# Nanobody substitutions at a loop surface of RutC

The surface this nanobody covers on its target, the aminoacrylate peracid reductase RutC from Pseudomonadota, is made mostly of loops. A stretch near the N-terminus presents a tyrosine, a proline, a lysine and a valine, while a second loop offers a leucine between two acidic residues. A glutamate on a helix lies at the edge. All structures and binding effects described here are computed predictions, and none has been measured.

Target sequence: MAIRTIYSPKVLVSPNPHSQATMAGNHFYTATVSLDLEGKVVGVGDIRAQTRQALTNLTHLLEAAGGTLKDVARVMIYLSDMRYFQGMNEAYREFFHGDVLPSRATVTGTFGIPELLVEFDVIAHIEND

Starting nanobody: EVQLLESGGGLVQPGGSLRLSCAASGFTGRGTYESWVRQAPGKGPEWVSAIEEKTGKTDYADSVKGRFTISRDNSKNTLYLQMNSLRAEDTAVYYCAKIVKVDGQLKLYRGQGTLVTVSS

Here is the predicted structure of the unmutated complex.
């Protein structure tokens, strides 16, 4: 199957050599962080604000692919420090709720933009005709 | 040379209307989206509306849905934003943005902006 790019005007266009998201068949792939349309970090020092912004960016990309947060199957979470785990979870629950939640893992990582506290690496399954 | 030129901003009372224009010139790539983004004083940029160039499909932020209308005149290569029922919270600099595909890469261009002030 050909890999297709997904683009939303609501999400930052990166100067780096990657797509905002891609589709291969019904599988959707992306990673999101707390960047606004100018590439500035939203919520410096604030894990809840960064989680909301990153997951809002995810929502926009899913919408551009014809999906919703209900289509998310897997989330890998990178935190700059594990002390942010509880605050991330509190904001995360605002987006992921209901009968079926995606599988998930959370680990620490180092980000190229030092103010970033969290990144969501996401796989979704979006059925299209 | 690539240009996006916004116009139509100004001072208006609450409940009033304005029409913003964005004239595009010098683009050589295939267009994908044209959009309006606004930035209120001391705030980050907020996406307002977009139109997909291929399909004409439009979308709006919840805060403006029902009050603002995005449109395009292909013969003039101009993007419009009709703003009705303006409120104080609509005060911002409004930018048009255009995404084009040039040599297989997506590039974003943004104009210099036009100021809209909604005040009694």
């Amino acid at each position: 199957m050909a890999i297709r790019t997904i683009y939303s005007p609501k999400v930052l266009v990166s100067p780096n050599p990657h797509s905002q998201a891609t589709m291969a068949g019904n599988h959707f792939y992306t990673a999101t962080v707390s960047l606004d349309l100018e590439g500035k970090v939203v919520g410096v020092g604030d894990i809840r604000a960064q989680t909301r912004q990153a997951l809002t960016n995810l929502t926009h990309l899913l919408e551009a692919a014809g999906g919703t947060l209900k289509d998310v199957a897997r989330v890998m979470i990178y935190l700059s420090d594990m002390r942010y785990f509880q605050g991330m979870n509190e904001a995360y629950r605002e987006f992921f709720h209901g009968d079926v939640l995606p599988s998930r893992a959370t680990v620490t990582g180092t980000f190229g933009i030092p103010e970033l506290l969290v990144e969501f690496d996401v796989i979704a399954h979006i059925e299209n005709d | 040379e690539v240009q996006l030129l916004e116009s139509g901003g100004g001072l208006v009372q609450p409940g009033g209307s304005l029409r913003l224009s964005c004239a595009a010139s010098g683009f050589t790539g295939r267009g994908t989206y044209e959009s309006w983004v606004r930035q209120a004083p001391g705030k980050g940029p907020e996406w307002v509306s977009a139109i997909e160039e291929k399909t004409g499909k439009t979308d709006y932020a919840d805060s403006v849905k029902g009050r603002f209308t995005i449109s395009r005149d292909n013969s003039k290569n101009t993007l419009y934003l009709q703003m009705n029922s303006l409120r104080a919270e609509d005060t911002a600099v409004y930018y048009c943005a255009k995404i084009v595909k040039v040599d297989g890469q997506l590039k974003l261009y943004r104009g210099q902006g036009t100021l809209v002030t909604v005040s009694s």

Residues are numbered sequentially along each chain, without an antibody numbering scheme. At the start, the binder's Tyr33, Trp47, Ala50 and Leu106 cover the target's Tyr7, Pro9 and Lys10, and its Ile99 and Leu108 meet target Val13. Binder Val37 and Pro45 rest on the loop around target Leu37. Salt bridges join binder Asp59 to target Lys10 and binder Arg110 to target Glu38.

Each variant is built on, and compared with, the best design so far, called the template.

## 1. Tyr33→Arg and Asp59→Thr

With Tyr33→Arg in CDR1 and Asp59→Thr in CDR2, predicted affinity decreases sharply. In the template, Tyr33 lies against the target's Tyr7 and Pro9, and Asp59 pairs with its Lys10. The variant has no reliable pose. Putting a charge on a largely nonpolar patch and removing a salt bridge could both be costly, but their effects cannot be separated. The starting design remains the template.

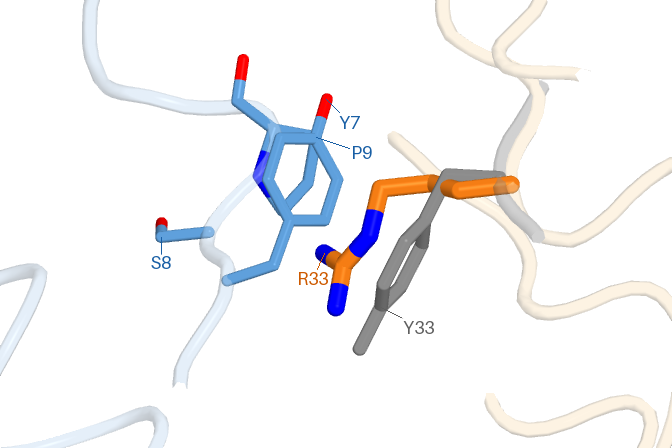
Tyr33→Arg near target Tyr7, Ser8 and Pro9, overlaid on the template's pose, with the old side chain gray, the new one orange and target residues blue. Only one of the repeated predictions is pictured each time, with dashes for its possible hydrogen bonds; the description keeps to bonds found in a majority of the models.

## 2. Asp59→Glu and Leu108→Asp

Combining Asp59→Glu with Leu108→Asp in CDR3 makes the modelled interaction much weaker. Glutamate preserves the charge facing target Lys10, though with a longer reach, while aspartate puts a carboxylate where leucine touched target Val13. Burying that charge against a hydrocarbon side chain is a plausible penalty, but the variant cannot be placed with confidence and either change may contribute. Neither is kept.

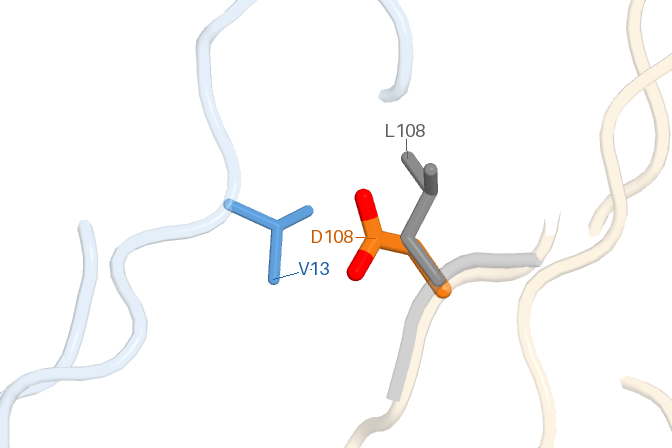
Leu108→Asp beside target Val13, with the variant laid onto the template's pose.

## 3. Asp59→Tyr

Asp59→Tyr alone brings a large decrease in predicted affinity. The aspartate sits near the like charge of target Glu63, but it also forms the salt bridge to target Lys10. Although the new contacts are uncertain, the result suggests that any relief from repulsion is outweighed by losing the bridge, accommodating a bulky ring, or both. Asp59 stays.

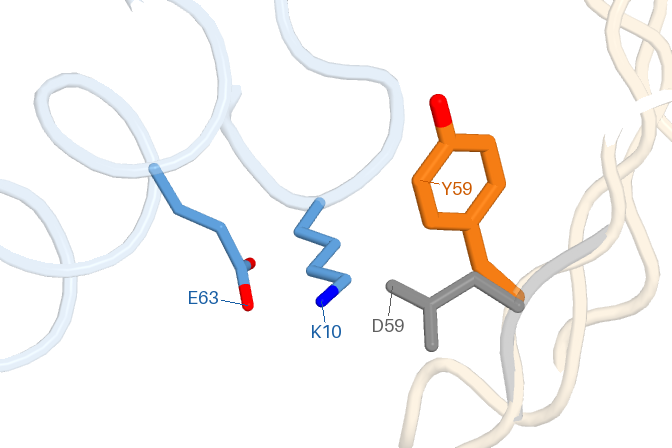
Asp59→Tyr with target Lys10 and Glu63, superimposed on the template's pose.

## 4. Tyr33→Met

The modelled interaction gets far weaker with Tyr33→Met. Methionine is hydrophobic, but it lacks the flat, rigid face that tyrosine presents to the target's Tyr7 and Pro9. Aromatic rings often stack well on proline, so shape may matter here as well as hydrophobicity. No dependable pose is available to check this, and the template is unchanged.

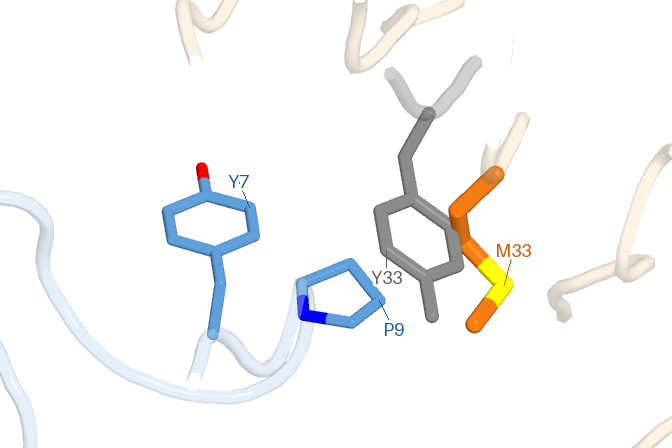
Tyr33→Met next to target Tyr7 and Pro9.

## 5. Leu106→Tyr

Leu106→Tyr, in CDR3, decreases predicted affinity. Tyrosine rests against target Tyr7 as leucine did, and binder Lys101 gains a hydrogen bond to target Thr5. These contacts do not explain the decline, and they show that an added hydrogen bond need not improve a design. The template keeps leucine.

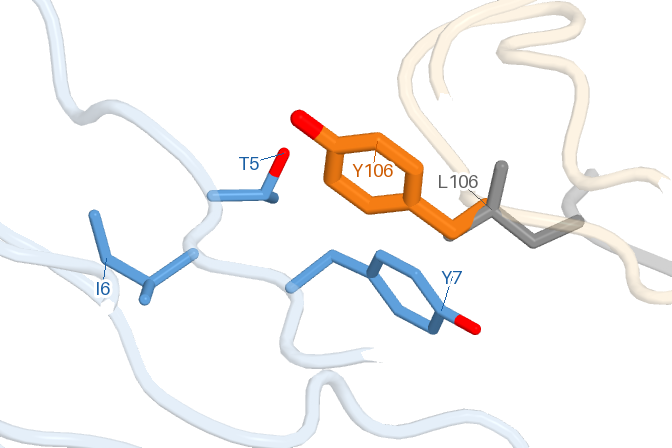
Leu106→Tyr alongside target Thr5, Ile6 and Tyr7.

## 6. Thr32→Met and Asp59→Gln

When Thr32→Met in CDR1 accompanies Asp59→Gln, the modelled interaction gets weaker. Thr32 only grazes target Tyr7, whereas Asp59 has a charged partner in target Lys10. Glutamine can form hydrogen bonds but cannot replace that ionic attraction. This is a possible cause, although the pose is uncertain and methionine may share responsibility. Both substitutions are dropped.

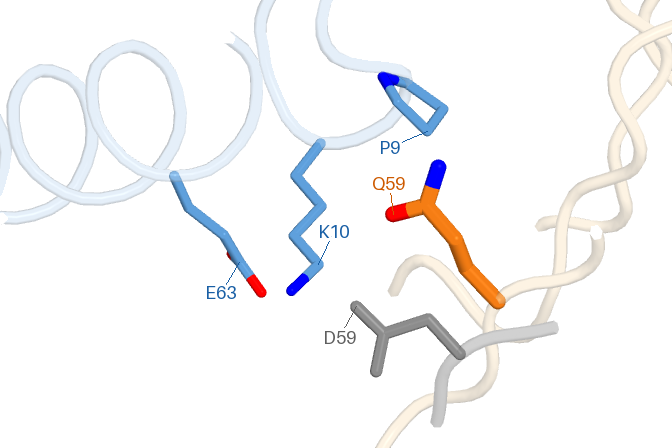
Asp59→Gln near target Pro9, Lys10 and Glu63.

## 7. Ala50→Leu

Ala50→Leu in CDR2 lowers predicted affinity greatly. Alanine's methyl group already touches target Pro9, and the leucine variant finds no convincing arrangement on the target. A reasonable inference is that there is little spare room, so a larger side chain crowds the proline. Ala50 is retained.

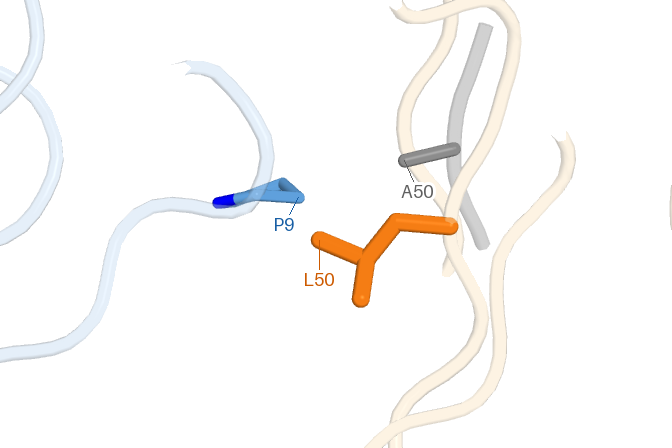
Ala50→Leu beside target Pro9.

## 8. Tyr33→Leu and Ile99→Val

Together, Tyr33→Leu and the CDR3 substitution Ile99→Val give a much weaker modelled interaction. The first removes the ring that meets the target's Tyr7 and Pro9, and the second shortens a side chain that reaches its Val13. Both new residues are nonpolar, which points to a problem of fit, but their placement is unresolved and neither is tested alone. The template stays as it is.

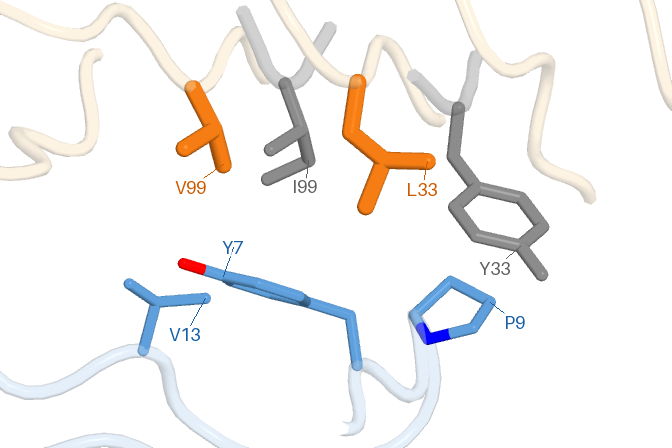
Tyr33→Leu and Ile99→Val with target Tyr7, Pro9 and Val13.

## 9. Thr32→Val and Tyr33→Val

The neighboring substitutions Thr32→Val and Tyr33→Val decrease predicted affinity. Valine is close in size to Thr32, which hardly reaches target Tyr7, but is much smaller than Tyr33. Lost coverage of the target's Tyr7 and Pro9 would agree with the methionine result in variant 4, though there is no trustworthy pose to confirm it. Neither valine is carried forward.

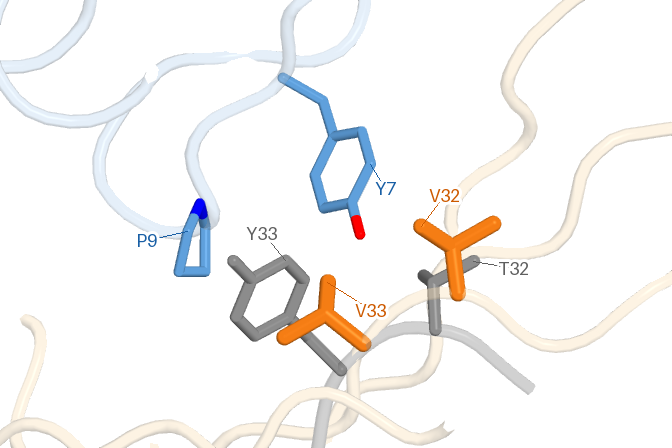
Thr32→Val and Tyr33→Val near target Tyr7 and Pro9.

## 10. Gly31→Ser and Glu53→Gln

Gly31→Ser in CDR1 and Glu53→Gln in CDR2 leave predicted affinity about the same. Neither position makes a lasting contact with the target before or after, which probably explains the tolerance. Elsewhere, binder Gln105 gains a hydrogen bond to the backbone of target Asn16, with no evident net benefit. The template is not replaced.

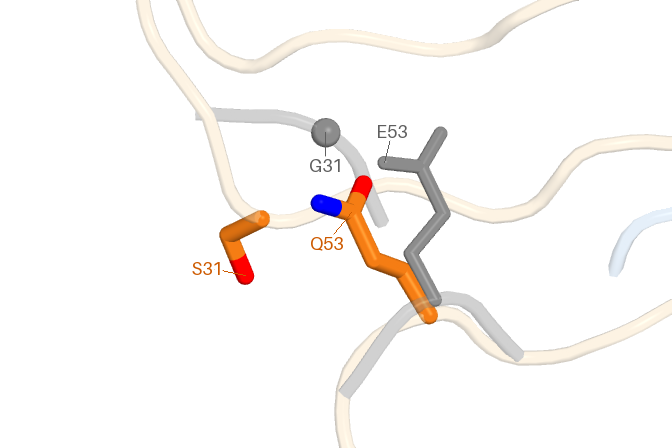
Gly31→Ser and Glu53→Gln, with the old binder laid onto the new pose and no target residue close enough to draw.

## 11. Tyr33→Val and Leu106→Glu

Pairing Tyr33→Val with Leu106→Glu weakens the modelled interaction severely. Both original side chains lean on target Tyr7, so this variant removes one of its ring partners and makes another neighbor charged. The loss is larger than in variant 9, which also has Val33. That hints at a cost for glutamate, but the two variants also differ at position 32 and neither has a reliable pose. The pair is set aside.

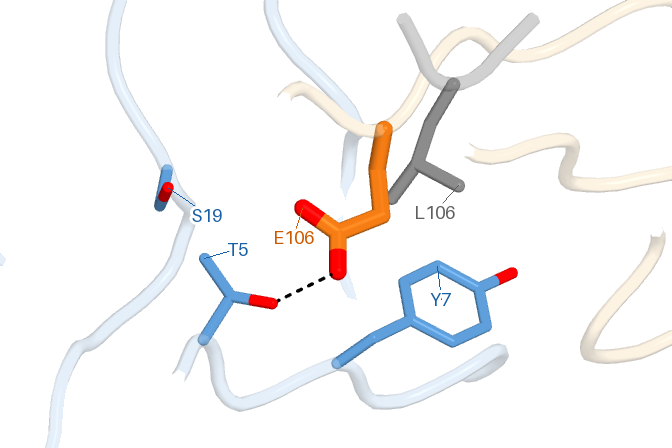
Leu106→Glu with target Thr5, Tyr7 and Ser19.

## 12. Leu108→Met

After Leu108→Met, the modelled interaction is essentially unchanged. Methionine takes over leucine's contact with target Val13, suggesting that this position accepts nonpolar side chains of similar size but different shape. With no clear gain, Leu108 stays.

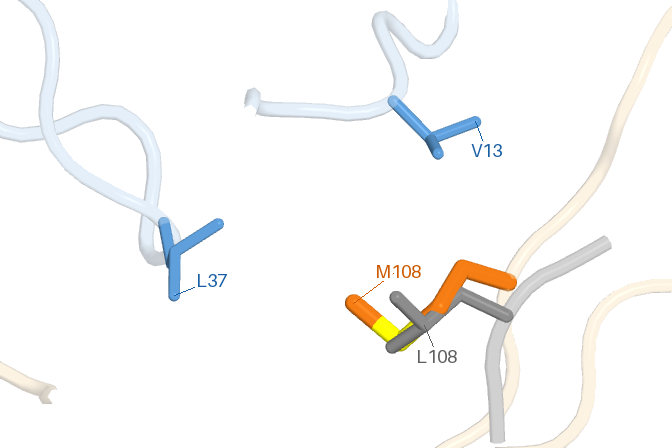
Leu108→Met near target Val13 and Leu37.

## 13. Thr32→Ile and Tyr33→Phe

With Thr32→Ile and Tyr33→Phe, predicted affinity increases. Phenylalanine preserves the ring contact with the target's Tyr7 and Pro9, while isoleucine, like threonine, only brushes Tyr7. The contacts therefore do not account for the gain. Each substitution removes a hydroxyl, which may make it easier to shed water at this patch, but neither can be credited alone. This variant becomes the template.

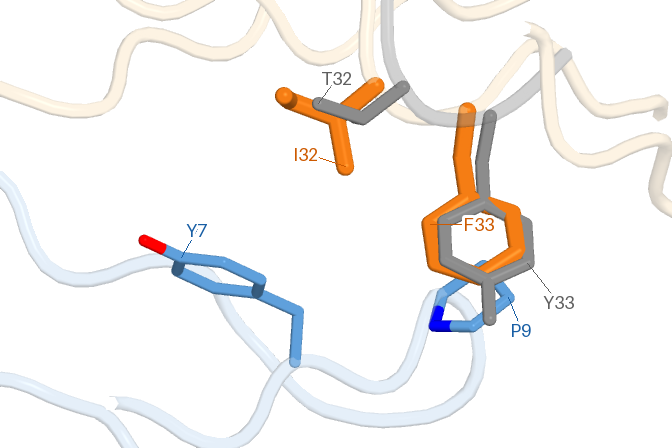
Thr32→Ile and Tyr33→Phe beside target Tyr7 and Pro9.

## 14. Leu106→Phe

On the new template, Leu106→Phe makes the modelled interaction weaker. The ring keeps the contact with target Tyr7 and also reaches target Thr5, so lost contact is not the explanation. Since tyrosine also fares worse here, an aromatic ring may fit less comfortably than leucine's smaller, branched side chain. Leu106 remains.

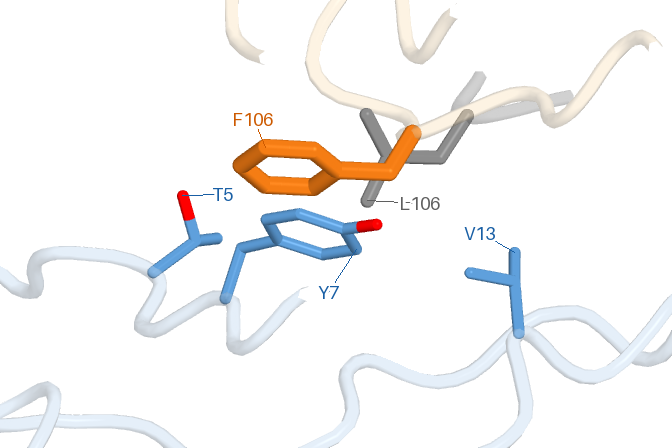
Leu106→Phe with target Thr5, Tyr7 and Val13.

## 15. Ile99→Phe

Predicted affinity increases greatly with Ile99→Phe. Isoleucine touches target Val13, whereas phenylalanine spans from Val13 to target Pro9. Binder Leu106 also gains contact with Val13. The gain belongs to this single substitution, and a likely reason is that the larger side chain fills nonpolar space along the target loop more completely. Phe99 joins Ile32 and Phe33 in the template.

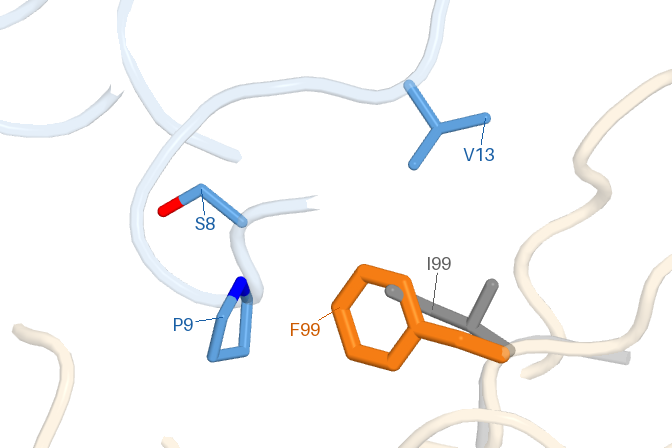
Ile99→Phe alongside target Ser8, Pro9 and Val13.

## 16. Ile32→Leu and Ala50→Pro

Ile32→Leu together with Ala50→Pro causes a steep decrease in predicted affinity. In the current template, Ile32 rests on target Tyr7 and Ala50 on target Pro9, but where their replacements sit is unclear. Proline restricts the backbone and removes an amide hydrogen, so it could distort the strand at position 50. The altered branching at position 32 may also matter. Neither change is adopted.

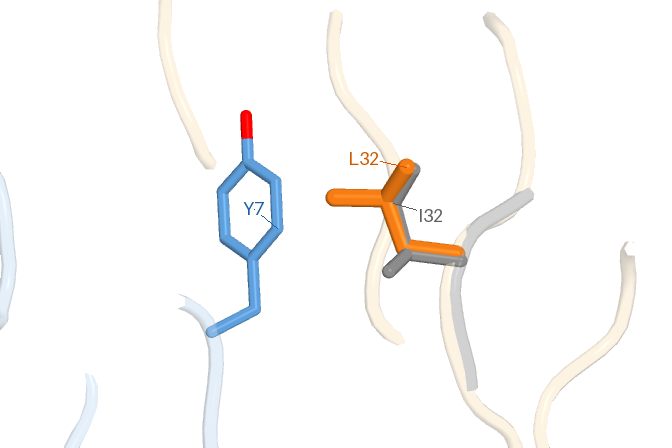
Ile32→Leu near target Tyr7, with the variant overlaid on the template's pose.

## 17. Ser35→Ala and Leu106→Val

Introducing Ser35→Ala in CDR1 along with Leu106→Val leaves the modelled interaction far weaker. Position 35 loses its faint contact with target Pro9, and the shorter Val106 still meets target Tyr7 but no longer reaches target Val13.

The losses extend further: the binder's Ile32 and Phe33 stop packing against target Tyr7, and its Lys101 loses a hydrogen bond to that residue. Two small truncations appear to loosen a whole cluster, though their shares are unknown. The template keeps Ser35 and Leu106.

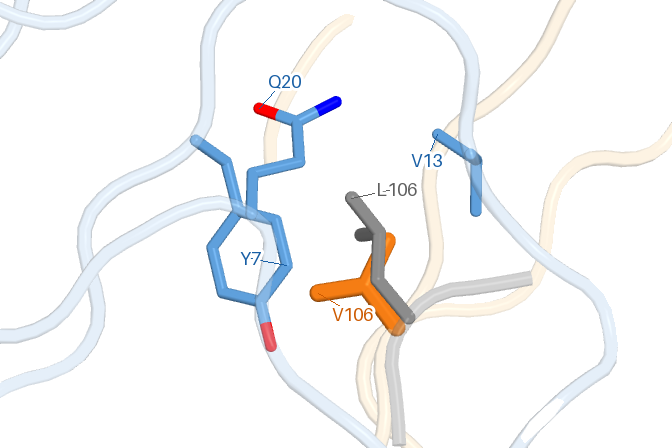
Leu106→Val with target Tyr7, Val13 and Gln20.

## 18. Phe99→Met and Lys101→Leu

The CDR3 pair Phe99→Met and Lys101→Leu makes the modelled interaction stronger. Position 99 trades the target's Pro9 and Val13 for its Tyr7. Lys101 lies against that tyrosine and hydrogen-bonds to it in the template, whereas Leu101 scarcely touches it. Binder Leu106 gains contact with target Gln20, and binder Gln105 loses a hydrogen bond to the backbone of target Pro15.

This mixture offers no simple explanation. Flexible methionine may let the loop settle better, or removing lysine may avoid partly burying a charge. Both substitutions are carried forward.

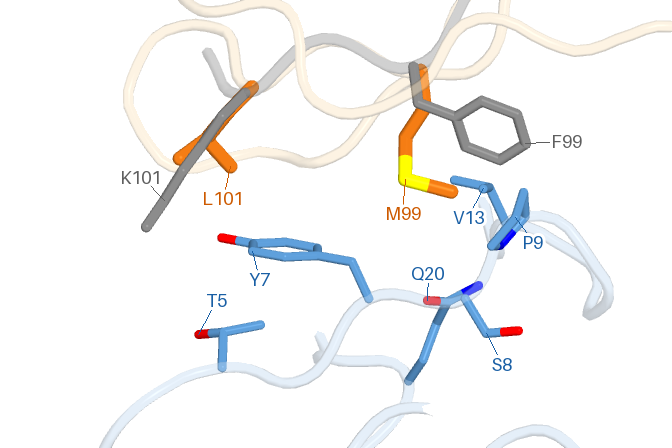
Phe99→Met and Lys101→Leu among target residues including Tyr7, Pro9, Val13 and Gln20.

## The final design

Variant 18 is the best design overall, with a confidently modelled interface and much higher predicted affinity than the start. Its net changes are Thr32→Ile, Tyr33→Phe, Ile99→Met and Lys101→Leu.

Final sequence: EVQLLESGGGLVQPGGSLRLSCAASGFTGRGIFESWVRQAPGKGPEWVSAIEEKTGKTDYADSVKGRFTISRDNSKNTLYLQMNSLRAEDTAVYYCAKMVLVDGQLKLYRGQGTLVTVSS

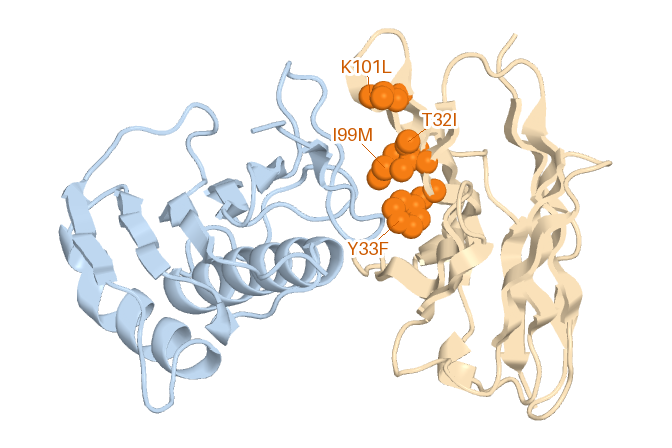
The whole final complex, with the target pale blue, the binder pale orange and the side chains that differ from the start as orange spheres.

## What this target wants from a binder

The predictions favor a closely fitted nonpolar surface around the target's Tyr7, Pro9 and Val13. On the binder, that means an aromatic ring at 33, a small alanine at 50, leucine at 106, and leucine or methionine at 108. Phe33 does best in company with Ile32. At 99, phenylalanine is strongly preferred to isoleucine, and methionine does better still when paired with Leu101.

Beside this patch, the predictions favor keeping binder Asp59 opposite target Lys10. Every variant that replaces it fares worse, although only tyrosine is tested alone. The binder's framework residues Val37, Pro45, Trp47 and Arg110 also carry the modelled interface, but no variant probes their preferences.

The clearest things to avoid are losing the ring at 33, adding bulk at 50 and placing an aromatic residue at 106. Evidence from paired substitutions also argues against new charges at 33, 106 or 108, and against trimming 35 and 106 together. Extra contacts alone are a poor guide here, since predicted affinity seems to depend more on how well the side chains fit together around the target's loop.